Researcher: The target is arsenate reductase (glutaredoxin) from Gammaproteobacteria, possibly one domain of it: MWTIYYNGDCSKSRAAREFLISNGIEFTTVNYLEGMLTADDIQALYTLIGGDLDAMVRTGEDEFKVIEGSWHSLSAPEKFIFIAENPRVLQRPIVSNGKKAVIARPTADLIAALID

The starting nanobody is: QVQLVETGGGLVQTGGSLRLSCKASGRTSSTYIYGWFRQAPGKERDFVAKIIVVIGLTTYADSVKGRFTISRDNASNMVYLLMNNLKPEDTAVYYCAADERFKVLATRAEDYQYWGQGTQVTVSS

A model of the two together, with the target as the first chain:
């Protein structure tokens, strides 16, 4: 089952959603700023993306700037908790086919890697 | 559950110093943030200071910067507030607070889940 982790105010999120629609892909939308993604959910995304936590954070957000100098000293579980509790720092959009996930930046064309 | 007990309040003259202590007990391993708040008569609880446990990062209200220092002893689960150069305006009940969430912008009382009973600090002229 395909899923998009989505922020409607983000042009890249809207482009990724249009990519899925134009390719006839059925998907579920997660409005992650409105929902409560858990640390376990963030860990699952980390695994599906292939294990790059630094790519999963938006370093320009106020919440990230607070802990920026200490980011590398946090353990991976602590980073999952941090992202879950400060969801604005989550890089978006994320598109998953259930087996793999991509961060569809800078372009939605990266979603093509999830198509068989 | 986390239980918090404050000690060290008292009467002190203007310009003096006090150190408040907060003993944390219970499920403290899941606590990410400790804070100090204060409440003057007829006022709401105002933010004083916080410490983010895992990284030791401290944040202070503008009114206390340079005068107050928050610290934590990991081994004893003690949280301290060293208050220097005290002023009559610092007179209040001081509360220790804690939260299990890693919300790094937590400076309002509603951001904290656990509270102590408070300790009175009175600064005389």
């Amino acid at each position: 089952m395909w899923t998009i982790y989505y922020n409607g105010d983000c042009s890249k999120s809207r482009a990724a959603r249009e990519f899925l629609i134009s390719n006839g892909i059925e998907f579920t939308t997660v409005n992650y700023l409105e929902g409560m993604l858990t640390a376990d959910d963030i860990q699952a995304l980390y695994t599906l993306i292939g294990g790059d936590l630094d790519a999963m954070v938006r370093t320009g957000e106020d919440e990230f700037k607070v802990i920026e100098g200490s980011w590398h000293s946090l353990s991976a579980p602590e980073k999952f908790i941090f992202i879950a509790e400060n969801p604005r720092v989550l890089q978006r959009p994320i598109v998953s086919n259930g087996k793999k996930a991509v961060i569809a930046r800078p372009t939605a064309d990266l979603i093509a890697a999830l198509i068989d | 559950q986390v239980q918090l007990v404050e000690t060290g309040g008292g009467l002190v003259q203007t310009g003096g110093s006090l150190r408040l202590s907060c003993k944390a007990s219970g499920r403290t391993s899941s606590t990410y943030i400790y804070g100090w708040f204060r409440q003057a008569p007829g006022k709401e609880r105002d933010f004083v200071a916080k410490i983010i446990v895992v990284i030791g990062l401290t944040t202070y209200a503008d009114s206390v910067k340079g005068r107050f220092t928050i610290s934590r002893d990991n081994a004893s689960n003690m949280v301290y507030l060293l208050m220097n150069n005290l002023k009559p305006e610092d007179t209040a009940v001081y509360y220790c607070a804690a939260d299990e969430r890693f919300k790094v912008l937590a400076t309002r009382a509603e951001d904290y889940q656990y509270w102590g009973q408070g300790t009175q600090v009175t600064v005389s002229s």

Modeller: Every structure and outcome here comes from prediction, with nothing measured in a lab.

Researcher: Numbering sequentially along each chain, what does p.Ile52Tyr/p.Phe102Thr do to the nanobody?

Modeller: Predicted binding is reduced. In the starting design, Phe102 in CDR3 lies against the target's Ile81, Phe82 and Glu85, and its backbone hydrogen-bonds to Asn86. Ile52 in CDR2 just grazes the target's Val66. The mutant cannot be placed reliably, and either change could be responsible.

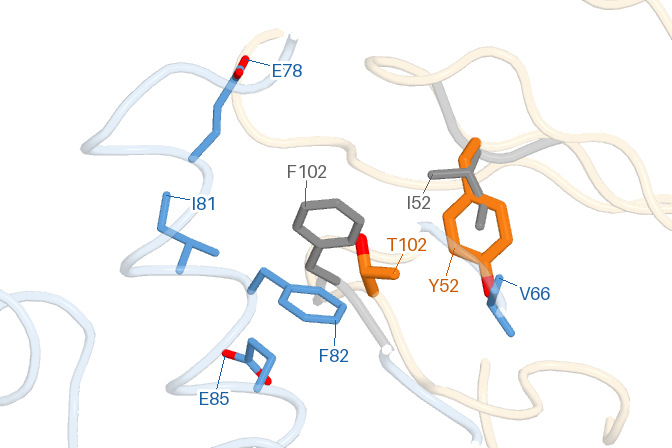
The p.Ile52Tyr/p.Phe102Thr mutant laid onto the earlier pose, with old side chains gray, new ones orange, and target residues including Val66, Ile81 and Phe82 blue. Only one of the repeated predictions is pictured each time, with dashes for its possible hydrogen bonds; some don't hold up in repeat predictions, and the text doesn't count them.

Researcher: What about p.Phe102Val alone?

Modeller: It is a poorer predicted binder than the start, again with an uncertain pose. Valine is hydrophobic but much shorter than phenylalanine, so it probably cannot cover the target's Ile81 and Phe82 as the ring does.

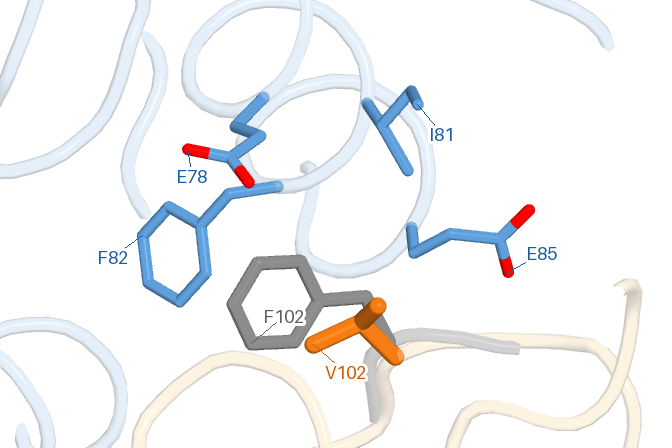
The p.Phe102Val change with the target's Ile81, Phe82 and Glu85.

Researcher: And p.Phe102His?

Modeller: That also scores below the start, with no dependable pose. Histidine keeps a flat ring, but a smaller, more polar one. Together with valine, it suggests that this patch of the target needs both size and hydrophobicity.

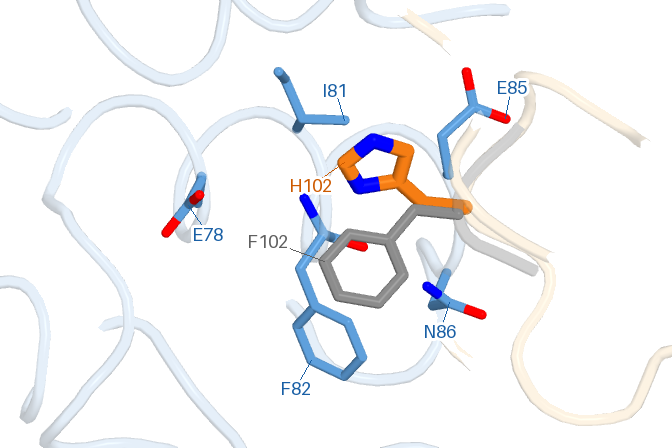
The p.Phe102His mutant laid onto the earlier pose, near the target's Ile81, Phe82 and Asn86.

Researcher: How does p.Val104Leu/p.Leu105Tyr fare?

Modeller: Predicted binding is reduced. In the starting CDR3, Val104 nestles among the target's Glu63, Val66 and Phe82, while Leu105 rests on Glu63. Both replacements are larger and the placement becomes unreliable, so crowding is plausible, though I cannot say at which position.

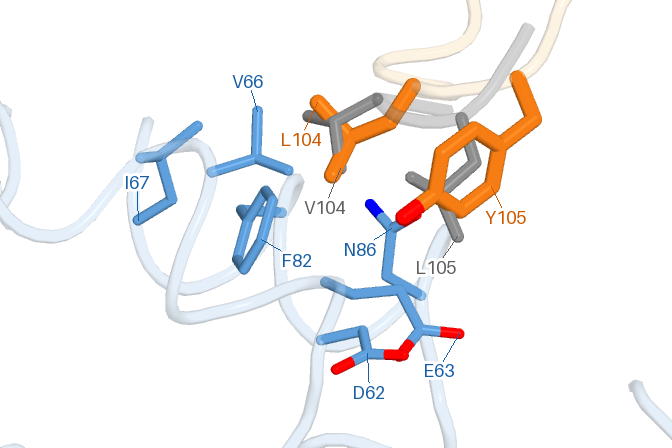
The p.Val104Leu/p.Leu105Tyr changes with the target's Glu63, Val66 and Phe82.

Researcher: What happens with p.Val54Leu/p.Leu105Ile?

Modeller: Predicted binding is essentially unchanged, so the start remains the best design so far. In CDR2, Val54 touches the target's Leu74, whereas leucine meets Glu78. Ile105 keeps the contact with the target's Glu63 and adds Asp62. Both changes preserve aliphatic character, which may be why the pair is tolerated.

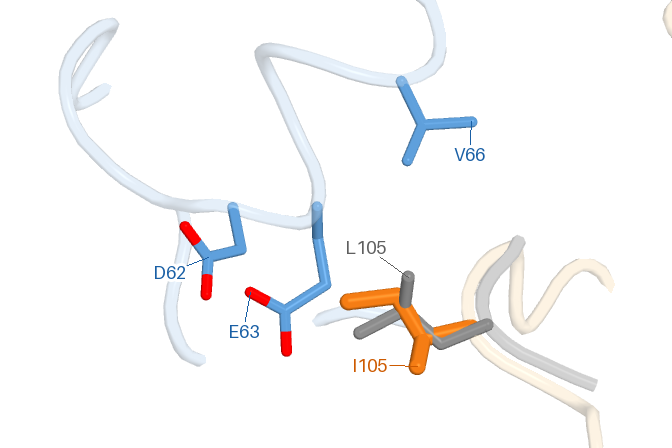
The p.Leu105Ile change with the target's Asp62, Glu63 and Val66.

Researcher: What does p.Thr58Ala do?

Modeller: It improves predicted binding and is carried forward in the best design so far. Neither threonine nor alanine at this CDR2 position touches the target consistently, so contacts do not explain the gain. An indirect effect on the loop's shape is possible.

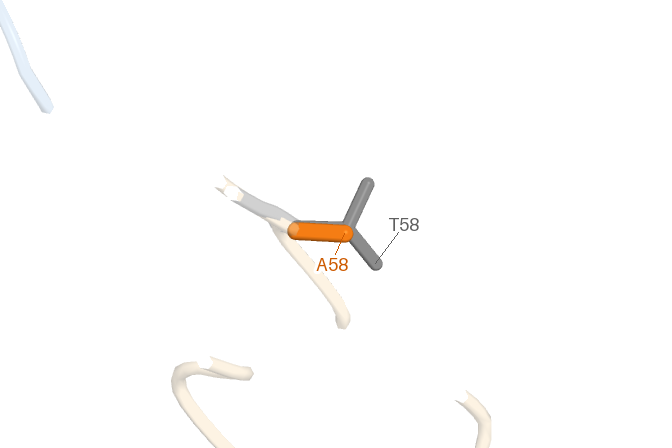
The p.Thr58Ala change, with no target residue close enough to draw.

Researcher: On that background, how is p.Phe102Val/p.Leu105Glu?

Modeller: It scores far below the best design so far, and its pose is unresolved. It again removes the ring that covers the target's Ile81 and Phe82. It also puts a negative charge where leucine meets the target's Glu63. Repulsion may add to the loss, but the glutamate is not tested alone.

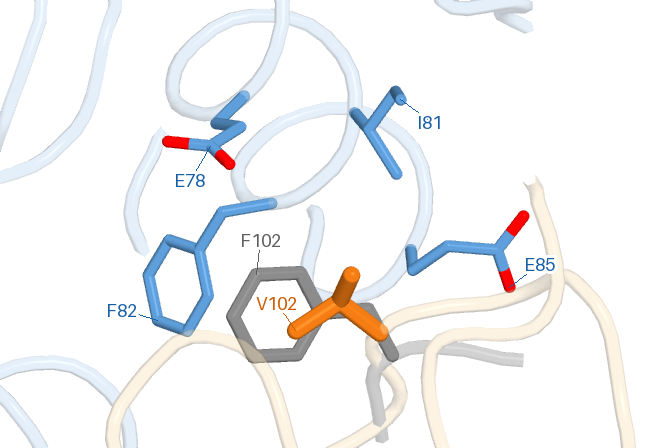
The p.Phe102Val change with the target's Glu78, Ile81, Phe82 and Glu85.

Researcher: And p.Ile55Trp?

Modeller: Predicted binding is greatly reduced. Ile55 in CDR2 fits against the target's Ile67 and Ser70, and with tryptophan there the nanobody has no trustworthy placement. The broad, rigid indole is probably too bulky for a spot that suits a branched aliphatic side chain.

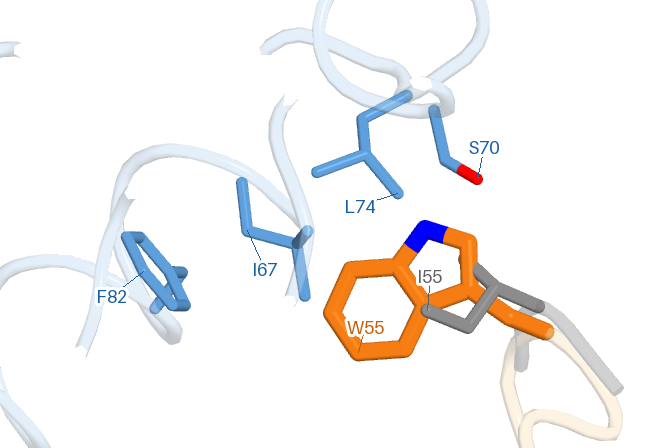
The p.Ile55Trp change with the target's Ile67, Ser70 and Leu74.

Researcher: What comes of p.Val54Leu/p.Asp99Leu?

Modeller: This is a much better predicted binder, and both changes are kept. In the preceding design, Val54 touches the target's Leu74 and Glu78; here leucine holds only Glu78. Position 99 in CDR3 makes no lasting contact with either residue type, but nearby Arg101 gains a salt bridge to the target's Glu85. Removing the aspartate might free that arginine or reshape the loop. The earlier neutral mutant containing Leu54 hints that position 99 matters, though neither change is isolated.

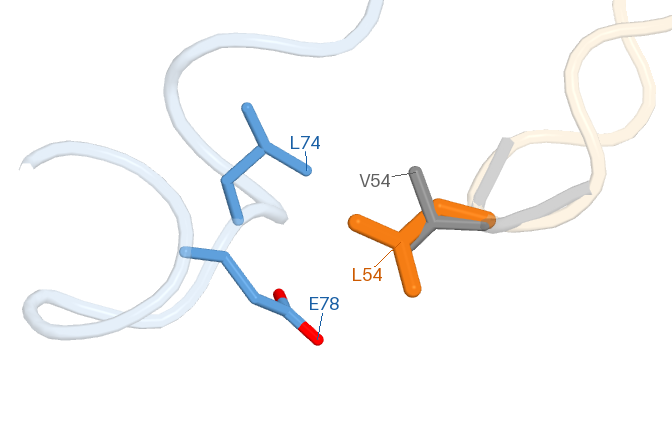
The p.Val54Leu change with the target's Leu74 and Glu78.

Researcher: How about p.Ile52Val/p.Arg101Lys?

Modeller: Predicted binding is sharply reduced. The nanobody's Lys101 still lies against the target's Glu85, but the salt bridge is gone. Val52 also loses isoleucine's light contacts with the target's Val66 and Ile67. Arginine's longer reach and forked tip may suit the carboxylate better, although either loss could contribute.

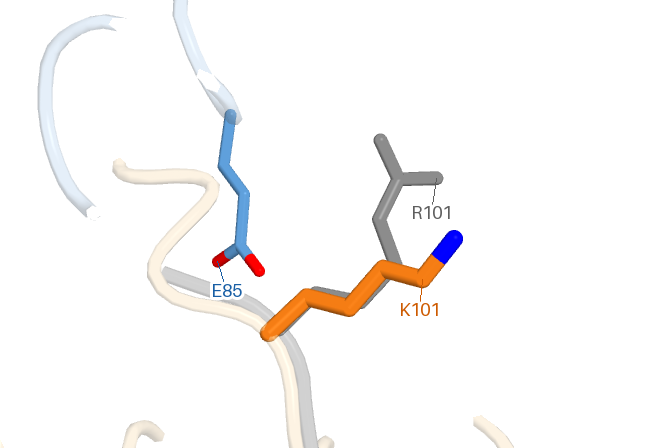
The p.Arg101Lys change with the target's Glu85.

Researcher: What is the effect of p.Leu57Ala/p.Gln113Asp?

Modeller: It scores above the best design so far, so both changes carry forward. Leu57 in CDR2 leans on the target's Val66, which alanine only brushes. Position 113 in CDR3 has no persistent target contact before or after. The contacts offer no explanation for the gain, but they suggest that a large side chain at 57 is dispensable.

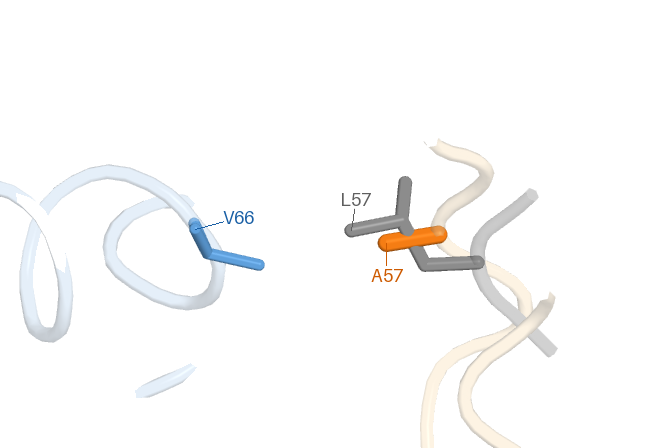
The p.Leu57Ala change with the target's Val66.

Researcher: And p.Tyr32Leu/p.Ile55Tyr?

Modeller: The mutant is a far poorer predicted binder, without a reliable pose. It removes the CDR1 ring that rests on the target's Ile81 and introduces a ring where Ile55 meets the target's Ile67 and Ser70. The second change echoes the tryptophan result, but the two effects cannot be separated.

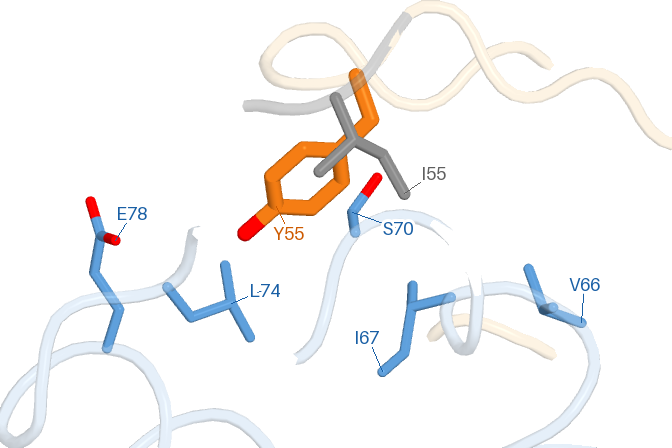
The p.Ile55Tyr change with the target's Ile67, Ser70 and Leu74.

Researcher: What does p.Val104Tyr give?

Modeller: A large reduction in predicted binding. In the best design so far, Val104 sits among the target's Glu63, Val66 and Phe82, and its backbone hydrogen-bonds to Asn86. With tyrosine the pose is uncertain. As with the earlier mutant containing Leu104, a likely reading is that this site has little spare room.

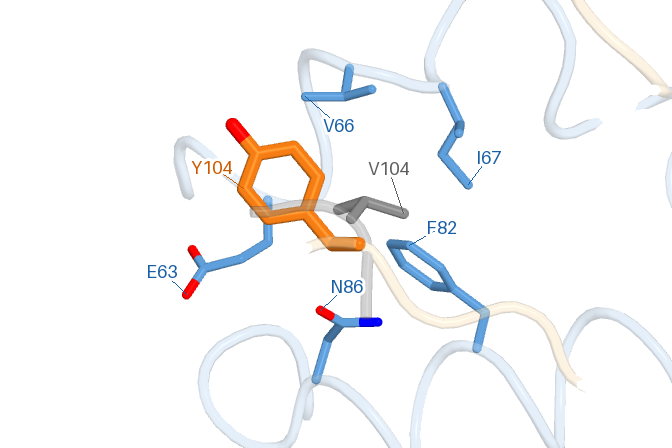
The p.Val104Tyr change with the target's Glu63, Val66, Phe82 and Asn86.

Researcher: How does p.Tyr32Ile/p.Ile55Thr compare?

Modeller: It scores far below the best design so far. The nanobody's Ile32 loses tyrosine's contact with the target's Ile81, and Thr55 keeps Ser70 but loses Ile67. Each smaller side chain gives up a hydrophobic partner, so both may contribute.

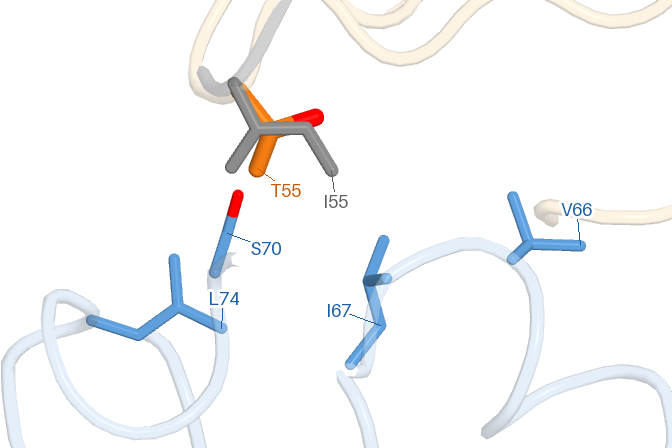
The p.Ile55Thr change with the target's Ile67 and Ser70.

Researcher: What about p.Lys103Arg/p.Thr107Tyr?

Modeller: Predicted binding stays about the same, and these CDR3 changes are not kept. Arginine, like lysine, only skims the target's Glu85 and Asn86. Tyr107 just reaches the target's Val66, which threonine does not. The nanobody's Ile55 also picks up Leu74, and its Leu105 picks up Asp62, so extra contacts need not mean a better prediction.

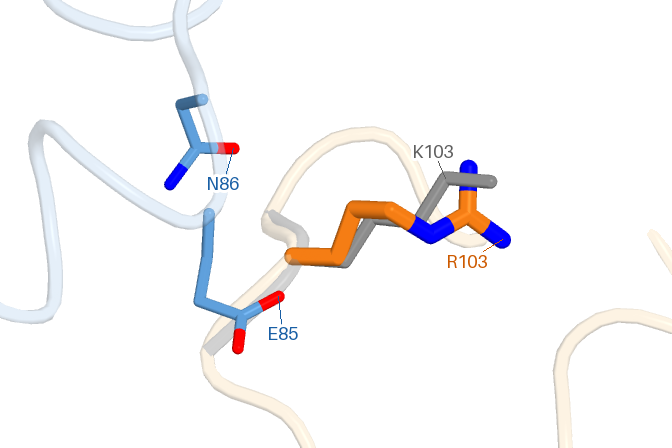
The p.Lys103Arg change with the target's Glu85 and Asn86.

Researcher: And p.Ile52Gly/p.Leu54Val?

Modeller: Predicted binding is greatly reduced, and the placement is unreliable. In the best design so far, Ile52 lightly touches the target's Val66 and Ile67, and Leu54 lies against Leu74 and Glu78. Earlier designs dock with Val54, so I suspect that glycine removes support and loosens CDR2, though this pair cannot establish that.

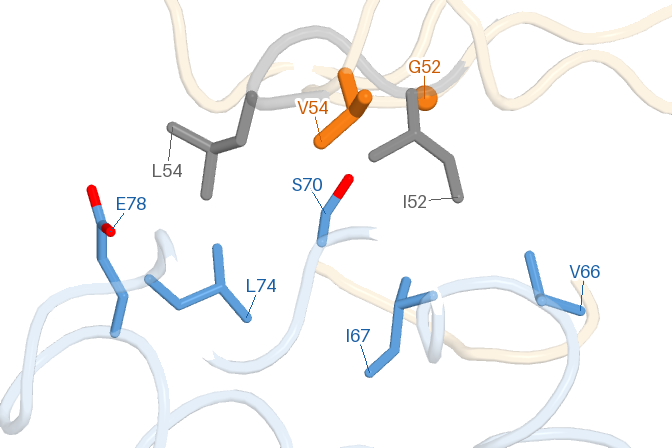
The p.Ile52Gly/p.Leu54Val mutant laid onto the earlier pose, near the target's Val66, Ile67, Leu74 and Glu78.

Researcher: What does p.Tyr32Thr do?

Modeller: It makes a much poorer predicted binder. Threonine loses the contact with the target's Ile81, and a new one between the nanobody's Leu105 and the target's Asp62 does not compensate. This single change shows that position 32 matters, probably because tyrosine's ring spans a gap that shorter side chains cannot.

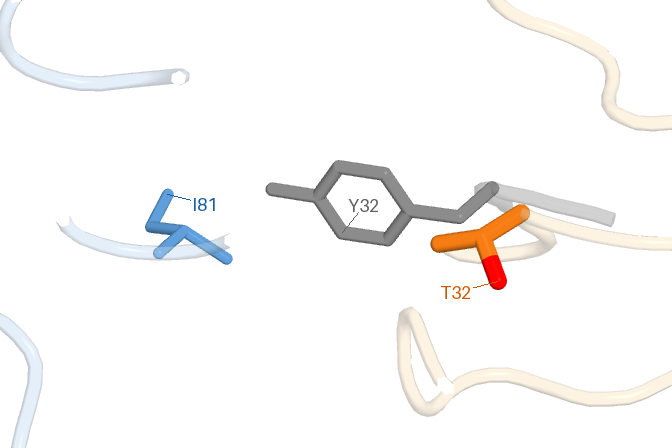
The p.Tyr32Thr change with the target's Ile81.

Researcher: How does p.Lys103His/p.Leu105Asn fare?

Modeller: It scores below the best design so far. His103 keeps lysine's faint contacts with the target's Glu85 and Asn86, while Asn105 stays against Glu63 and adds a hydrogen bond to it. That bond may not repay the loss of leucine's nonpolar surface, or lysine's positive charge may be missed near this acidic site.

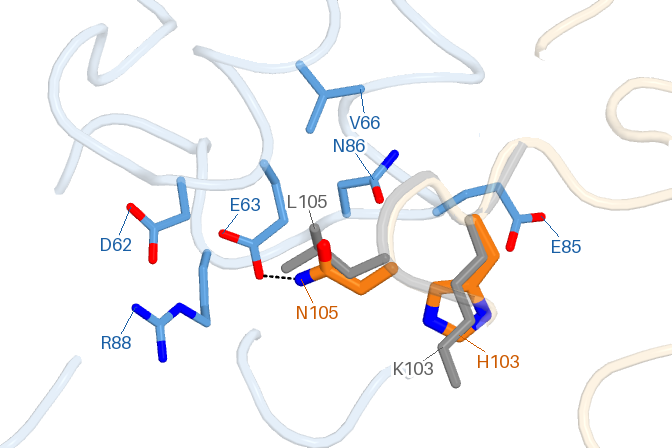
The p.Lys103His/p.Leu105Asn changes with the target's Glu63, Glu85 and Asn86.

Researcher: Which design is best overall?

Modeller: The one carrying p.Val54Leu/p.Leu57Ala/p.Thr58Ala/p.Asp99Leu/p.Gln113Asp. It is a far better predicted binder than the start, with a confidently modelled interface.

Its sequence is: QVQLVETGGGLVQTGGSLRLSCKASGRTSSTYIYGWFRQAPGKERDFVAKIIVLIGAATYADSVKGRFTISRDNASNMVYLLMNNLKPEDTAVYYCAALERFKVLATRAEDYDYWGQGTQVTVSS

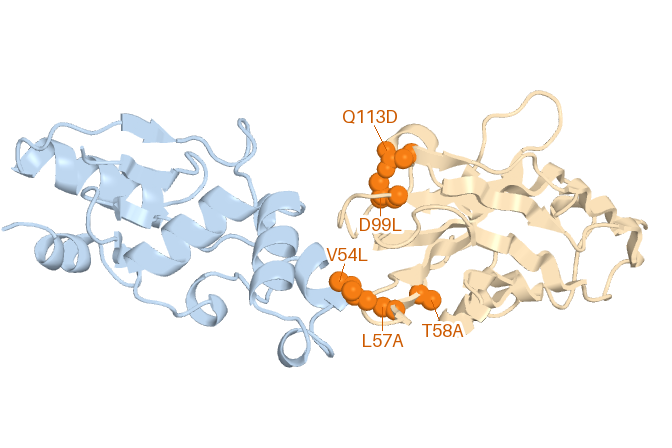
The final complex, with the target pale blue, the nanobody pale orange and side chains that differ from the start as orange spheres.

Researcher: What does this target want from a binder?

Modeller: The predictions favor hydrophobic side chains of the right size on a largely helical site bordered by acidic residues. The nanobody's aromatic Phe102 covers the target's Ile81 and Phe82, with Tyr32 also on Ile81. Compact Val104 fits beside the target's Val66 and Phe82, and the backbones of 102 and 104 hydrogen-bond to Asn86. Aliphatic Ile55 meets the target's Ile67 and Ser70, Leu54 meets Leu74 and Glu78, and Leu105 meets Glu63. Arg101 supplies the salt bridge to the target's Glu85.

They disfavor smaller side chains at binder positions 32 and 102 and bulky rings at 55 and 104. On weaker evidence from paired changes, they favor keeping Ile52 and Arg101 and avoiding polar or acidic residues at 105. Every improved mutant includes a change at a position without lasting target contact, so the predictions favor preserving the contacting core while varying the loop residues around it.